Reading a nanobody interface on MntR

A glutamate on a helix of MntR, the manganese transport regulator from Ruminococcus, hydrogen-bonds to both backbone and side chain in the CDR3 loop of our starting nanobody. Every structure here is computed, and every verdict rests on prediction rather than measured affinity.

The target: MKLCAGQYKYLLTVYELSKTLKTVRSVDIANSLSVTRPSVSKMLKCMARLELIEPEYATSVIMTDLGKETAKNLSVNFNTINTFFTEILKLDEHSAHEQSILFLASFPETTVEKLSAITRNTIKKRHKKAHENNT

The starting binder: EVQLVESGGGLVQPGGSLRLSCAASGYTVIFAKMGWYRQAPGKGREFVAAIKNVDSIKYADSVKGRFTISRDNSKNTVYLQMNSLRAEDTAVYYCAAESTFLKTLPYWGQGTQVTVSS

Predicted complex (target, then binder):
């Protein structure tokens, strides 16, 4: 399932908040993304229509099984692509964060997977060399 | 999912040393910021040390020069070497990892007890 960048941001936000909060509410999402509560409500309606969250989201935001699986896969890809931008391209954290989401939303999964493999191999080689020098 | 498991705590005399380990699974330590926090009885959790990569390390002022944070990427493990221990270092020590998207601290271990007493 291919989503837009805004949908990816919200999905990752709910996913990560659910790991620290007993109950995820629209105010928690608004604070995390620095957006208004009406904007959150609009996106939650969209996410419910896509079956990523349960329809009774007014009191608490609960991810469906589809939402959890989608977010889990997205989280892995975001982590790897963000590492490419920060550690290989040396972008500042803000730019890397924004461009990682845009990259994931804009390119086919095959391109994402190829860049991810390159990133993992480059970081592995870099850390293997550093470990050998320090050990 | 992400799991962090601390080990290496124990009872030690003042001036002694301990080495804490934090083994990570479901999380690659080289890609994100990890750290150590501690909580003494009746107090809030406080920052001790953090490492993002080999050139980005921070310490709390109270432990500078005595504690060293490091990591072994091949073992996916972060360490805290604690030297010149004092009674005020007595606490439960927690390993924590930063989330990649929100940059919050959602991942915590169960903690390992460090007790410094004569």
């Amino acid at each position: 399932m291919k989503l837009c960048a805004g949908q990816y941001k919200y999905l990752l936000t709910v996913y990560e908040l659910s790991k620290t909060l007993k109950t995820v509410r629209s105010v928690d999402i608004a604070n995390s993304l620095s957006v208004t509560r009406p904007s959150v409500s609009k996106m939650l309606k969209c996410m419910a229509r896509l079956e990523l969250i349960e329809p009774e989201y007014a009191t608490s935001v609960i991810m469906t099984d589809l939402g959890k699986e989608t977010a889990k896969n997205l989280s892995v890809n975001f982590n790897t692509i963000n590492t490419f931008f920060t550690e290989i391209l040396k972008l500042d954290e803000h730019s890397a964060h924004e461009q990682s989401i845009l990259f994931l939303a804009s390119f086919p999964e095959t391109t994402v997977e190829k860049l991810s493999a390159i990133t993992r191999n480059t970081i592995k080689k870099r850390h293997k060399k550093a470990h050998e020098n320090n050990t | 999912e992400v799991q962090l498991v601390e080990s290496g705590g124990g009872l030690v005399q003042p001036g002694g040393s301990l080495r804490l380990s934090c083994a990570a699974s479901g999380y690659t330590v080289i890609f994100a910021k990890m750290g150590w926090y501690r909580q003494a009885p009746g107090k809030g959790r406080e920052f001790v040390a953090a490492i993002k990569n080999v050139d980005s390390i921070k310490y709390a002022d109270s432990v500078k020069g005595r504690f060293t944070i490091s990591r072994d990427n091949s073992k996916n493990t972060v360490y805290l070497q604690m030297n010149s221990l004092r009674a005020e270092d007595t606490a439960v020590y927690y390993c924590a990892a930063e989330s990649t998207f929100l940059k919050t601290l959602p991942y915590w271990g169960q903690g390992t007890q460090v007790t410094v007493s004569s």

That glutamate is the target's Glu16. Numbering runs sequentially along each chain, with no antibody scheme. Mutations are always in the binder, and the residues they touch belong to the target. Each variant is built on and compared with the reference, the best design so far.

1. The binder's Asn53, in CDR2, only grazes target Glu87. Is p.Asn53Gln predicted to bind more poorly than the reference? Yes, and the variant finds no reliable placement. Glutamine keeps the amide but reaches one carbon farther, which this setting may not accommodate.

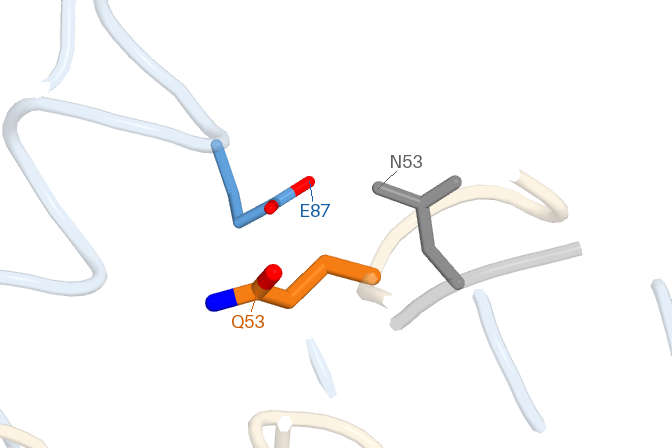
The p.Asn53Gln variant laid onto the earlier pose near Glu87, with the old side chain gray, the new one orange and target residues blue. Dashes in these pictures mark polar contacts in a single prediction; the discussion ignores those that don't recur across predictions.

2. Binder Phe31, in CDR1, rests against Thr83 and Ile123. Phe101, in CDR3, nestles among target Lys9, Leu12, Thr13, Phe78, His97 and Ile101, its backbone bonding to Glu16 and His97. Does p.Phe31Leu with p.Phe101Ile enhance predicted affinity? No, it diminishes it, and the docking becomes uncertain. Both replacements stay hydrophobic, so altered shape may matter, but their effects cannot be separated.

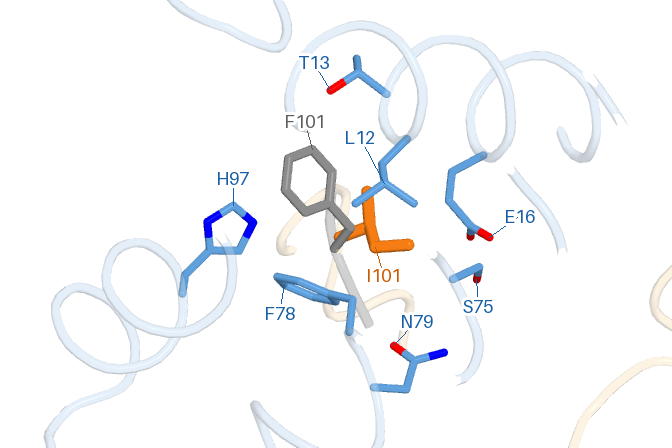
The p.Phe101Ile mutation, with target residues including Leu12, Phe78 and His97.

3. In CDR3, Ser99 hydrogen-bonds to Glu16, while Leu102 lies against Thr13, Glu16 and Leu17 and bonds to Glu16 through its backbone. How would you characterise the effect of p.Ser99Arg with p.Leu102Ile? Unfavourable: predicted binding suffers, with no dependable pose. Arginine's bulk or isoleucine's branching near the backbone may disturb the loop around Glu16.

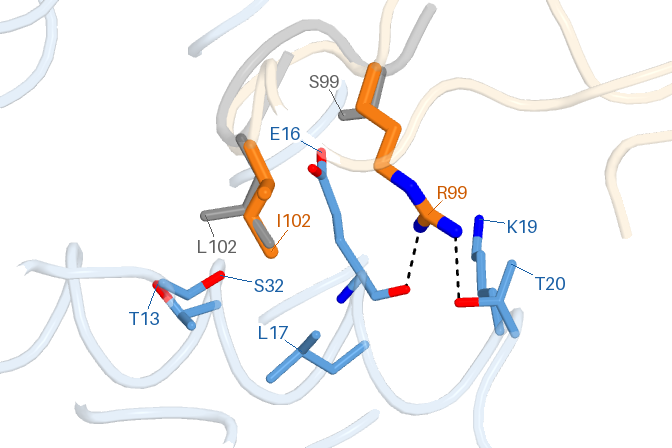
The p.Leu102Ile and p.Ser99Arg mutations near target Thr13, Glu16 and Leu17.

4. Phe31 still meets Thr83 and Ile123, and Asn53 brushes Glu87. True or false: p.Phe31Asp with p.Asn53His makes a weaker binder? False; predicted binding barely shifts, although the pose moves. Asp31 hydrogen-bonds to Tyr15 and, through backbone, to Asn79, while His53 touches Asn79 and bonds to Thr80. Binder Leu102 loses its backbone bond to Glu16, so gains and losses plausibly cancel.

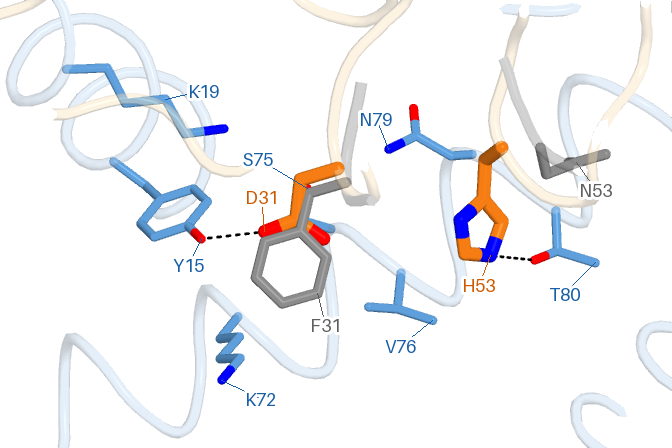
The p.Phe31Asp and p.Asn53His mutations near target Tyr15, Asn79 and Thr80, with the old binder laid onto the new pose.

5. Phe101 occupies the pocket by Leu12 and Phe78, and Pro106, also in CDR3, leans on Lys19 and Thr20. What does p.Phe101Arg with p.Pro106Gly do to the complex? It weakens it greatly in the prediction, leaving no trustworthy arrangement. A charge probably suits this largely nonpolar pocket poorly, and glycine may loosen the loop.

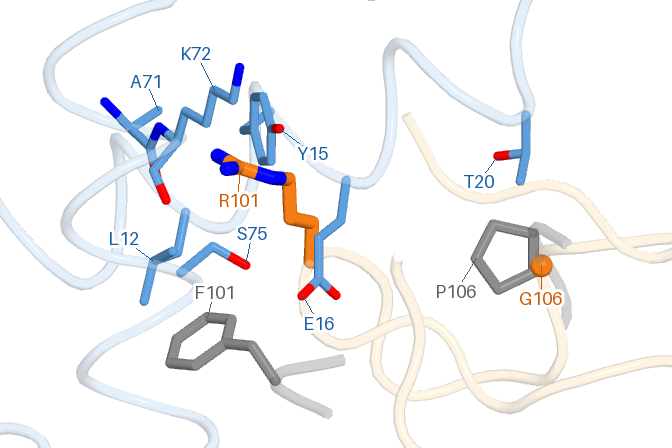
The p.Phe101Arg and p.Pro106Gly variant laid onto the earlier pose, near target Leu12, Glu16 and Thr20.

6. Lys103, in CDR3, makes only glancing contact with Asn82. Is p.Lys103Arg an upgrade? Yes, a predicted upgrade, and it becomes the reference. The pose shifts: Arg103 forms a salt bridge with Glu93 and lies against His97, while binder Val54 gains Ile123 and His127. The charge is unchanged, so arginine's longer reach and flat tip probably make the difference.

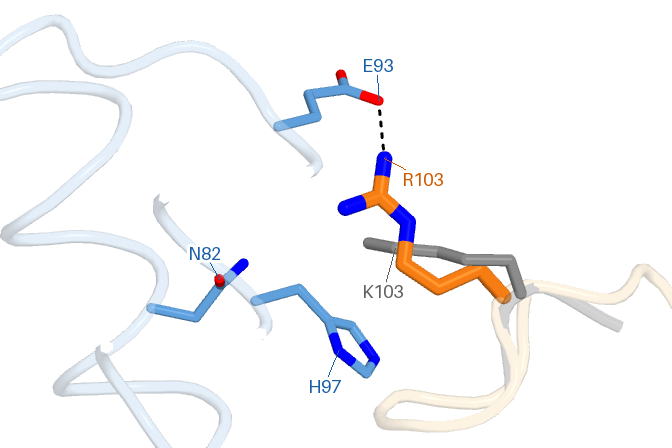
The p.Lys103Arg mutation with target Asn82, Glu93 and His97.

7. Asn53 now sits against Glu87, and Thr100, in CDR3, against Asn79. Would a colleague be right to expect poorer binding from p.Asn53Gln with p.Thr100Lys? Yes, the prediction agrees. Both residues keep those neighbours, and Gln53 adds a backbone bond to His127. However, binder Phe101 and Leu102 lose their backbone bonds to Glu16, which may outweigh the gain.

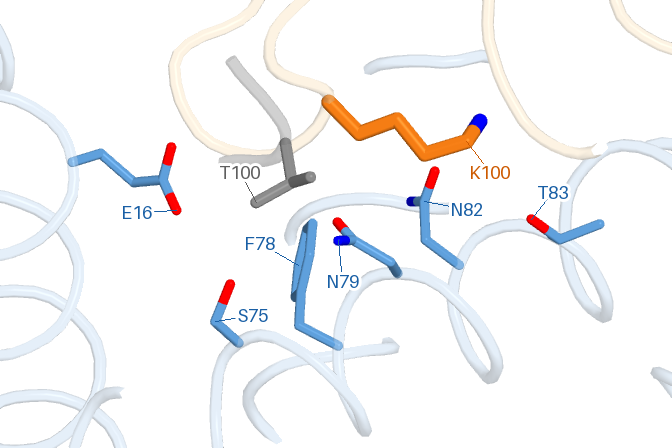
The p.Thr100Lys mutation, with target residues including Glu16, Phe78 and Asn79.

8. Again Asn53 starts beside Glu87. Does p.Asn53Gln alone enhance predicted affinity over the Arg103 reference? No, it diminishes it sharply, and the binder cannot be placed with confidence. Glutamine is costly in this background even without Lys100, though the contacts do not reveal why.

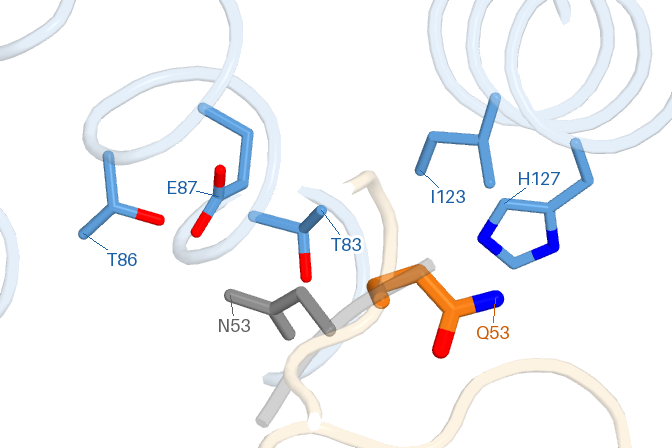
The p.Asn53Gln mutation near target Thr83, Glu87 and His127.

9. Asp55, in CDR2, pairs with Arg126 but lies near the like-charged Glu87. Arg103 engages Glu93 and His97, and Pro106 touches Thr20. What is the effect of combining p.Asp55Glu, p.Arg103Phe and p.Pro106Val? Very unfavourable: predicted binding suffers badly, and no convincing pose emerges. Phenylalanine cannot make the Glu93 salt bridge, a plausible cause, though the other mutations may contribute.

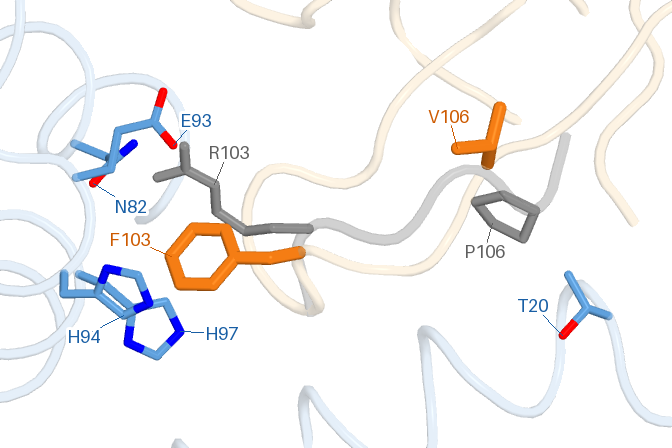
The p.Arg103Phe and p.Pro106Val mutations near target Thr20, Glu93 and His97.

10. Phe31 now spans Thr80, Thr83, Arg120 and Ile123, with Asn53 against Glu87. Is it true or false that p.Phe31Leu with p.Asn53Gln weakens the binder? True, it is predicted to be much weaker, with its placement unresolved. Gln53 alone already does such damage to this reference, so we learn little about leucine.

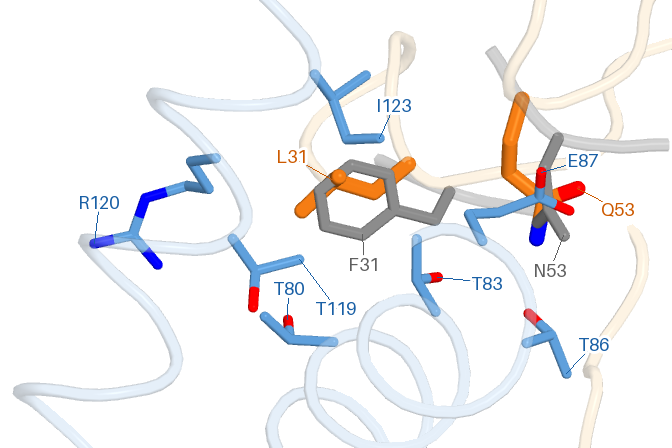
The p.Phe31Leu and p.Asn53Gln mutations near target Thr83, Glu87, Arg120 and Ile123.

11. Val54, in CDR2, contacts Ile123 and His127, Phe101 fills its pocket, and Arg103 pairs with Glu93. What do p.Val54Phe, p.Phe101Val and p.Arg103Lys together do to the complex? They weaken it severely in the prediction, and no firm pose remains. Restoring lysine undoes an established gain and a ring at 54 may crowd the helix, so Val101 cannot be judged separately.

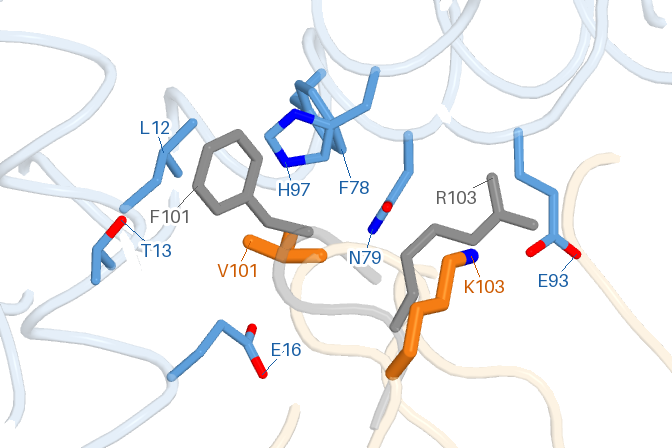
The p.Phe101Val and p.Arg103Lys mutations near target Leu12, Phe78, Glu93 and His97.

12. Asn53 adjoins Glu87, and Val54 rests on Ile123 and His127. Is p.Asn53Gln with p.Val54Leu an upgrade? No, it is a steep predicted downgrade, without a credible docking. The larger leucine evidently does not rescue Gln53 here, and its own effect stays unknown.

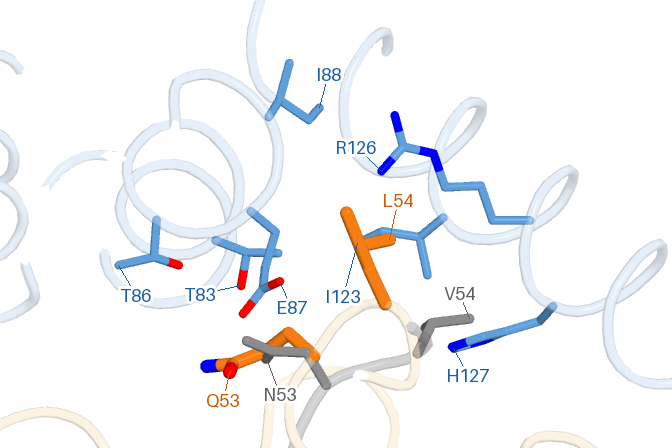
The p.Val54Leu and p.Asn53Gln mutations near target Glu87, Ile123 and His127.

13. Tyr107, at the end of CDR3, lies against Lys19. Is a colleague right that p.Tyr107Lys should bind more poorly? Yes, far more poorly by prediction, and the pose becomes unreliable. This single mutation removes a broad ring and brings a positive charge near the target's lysine, and either could explain the loss.

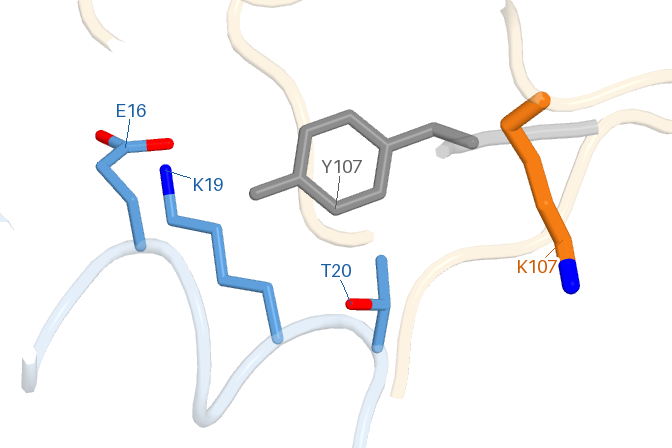
The p.Tyr107Lys mutation with target Glu16, Lys19 and Thr20.

14. In CDR1, Thr28 has no lasting contact and Ile30 just skims Arg120. Lys52, in CDR2, has no steady partner in this reference. Do p.Thr28Glu, p.Ile30Leu and p.Lys52Arg enhance predicted affinity? Yes, and all are carried forward. Glu28 forms a salt bridge with Arg120, and Leu30 settles against Arg120, Ile123 and Lys124. Arg52 remains unpartnered, and binder Val54 lets go of His127. Matching this basic, partly hydrophobic patch probably helps, though no mutation is isolated.

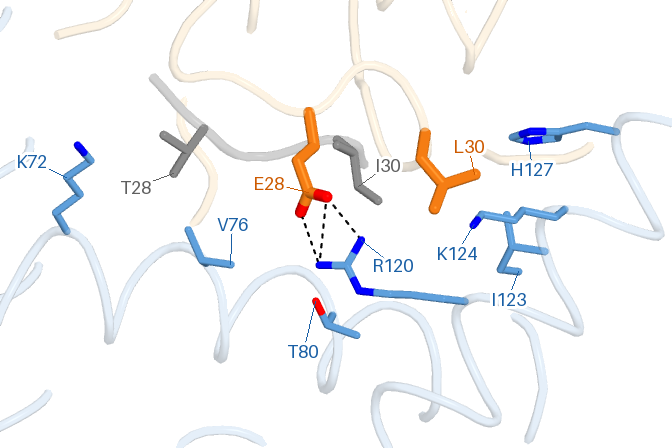
The p.Ile30Leu and p.Thr28Glu mutations near target Arg120, Ile123 and Lys124.

15. Phe31 touches Asn79, Thr80, Thr83, Arg120 and Ile123. Phe101 sits among target Lys9, Leu12, Phe78, His97 and Ile101, with backbone bonds to Glu16 and His97. How would you describe the effect of p.Phe31Leu with p.Phe101Val? Favourable: predicted binding improves, and both join the reference. Leu31 keeps Asn79, Thr80 and Thr83, while Val101 touches Leu12, Glu16 and Phe78 and retains the His97 bond. Binder Thr100 trades Glu16 and Asn79 for Phe78 and Asn82, and Arg103 bonds to His94. Both mutations appeared in poorer variants, so context seems to matter; perhaps Leu30 now covers Arg120 and Ile123 well enough to spare the ring at 31.

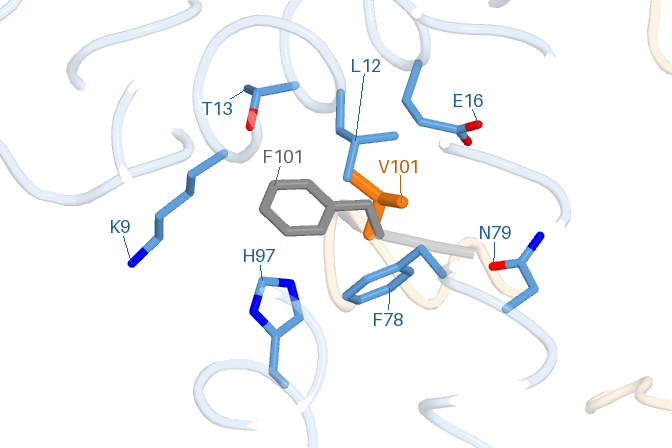
The p.Phe101Val mutation near target Leu12, Glu16, Phe78 and His97.

16. Asn53 still meets Glu87, and Pro106 meets Thr20. True or false: p.Asn53Gln with p.Pro106Ala makes a weaker binder? False, it is predicted to be stronger, and both are kept. Gln53 hydrogen-bonds to Thr83, stays against Glu87 and makes a backbone bond to His127, while Ala106 scarcely reaches Thr20. The smaller residue at 31 may have made room for glutamine, although Ala106 could also contribute.

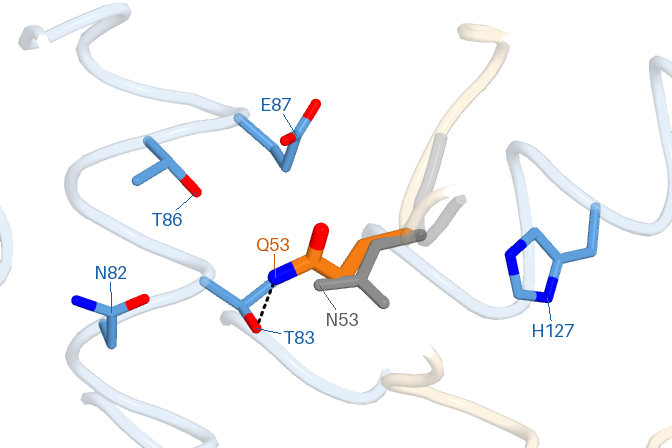
The p.Asn53Gln mutation near target Thr83, Glu87 and His127.

This last variant is the best overall, with a confidently modelled interface and far better predicted binding than the start: EVQLVESGGGLVQPGGSLRLSCAASGYEVLLAKMGWYRQAPGKGREFVAAIRQVDSIKYADSVKGRFTISRDNSKNTVYLQMNSLRAEDTAVYYCAAESTVLRTLAYWGQGTQVTVSS

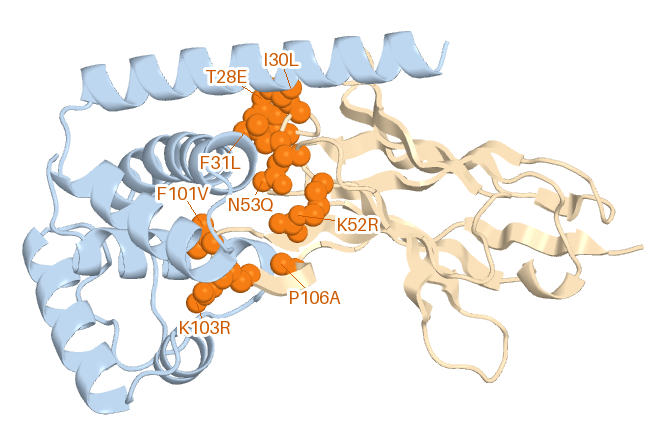
The final complex, with the target pale blue, the binder pale orange and side chains that differ from the start as orange spheres.

What, then, does MntR want? The predictions favor a CDR3 that stays close to target Glu16 and His97. In the binder, that means a small hydrogen-bonding Ser99, nonpolar residues at 101 and 102 against the target's Leu12, Phe78 and Leu17, and arginine at 103 near His94 and His97. They also favor Tyr107, which finally bonds to Glu16 and covers Lys19 and Thr20.

Elsewhere, they favor an acid at binder position 28 facing Arg120, leucines at 30 and 31 along the helices, and Val54 against Ile123. Binder Lys33 and Arg52 end up pairing with target Glu93. Glutamine at 53 is favored only in the final setting, where it reaches Thr83.

The predictions argue against lysine at 107 and against giving up Arg103. With less certainty, because these mutations come with others, they discourage long positive side chains at 99 to 101 and extra bulk at 54. They also favor retesting a mutation once its neighbours have changed.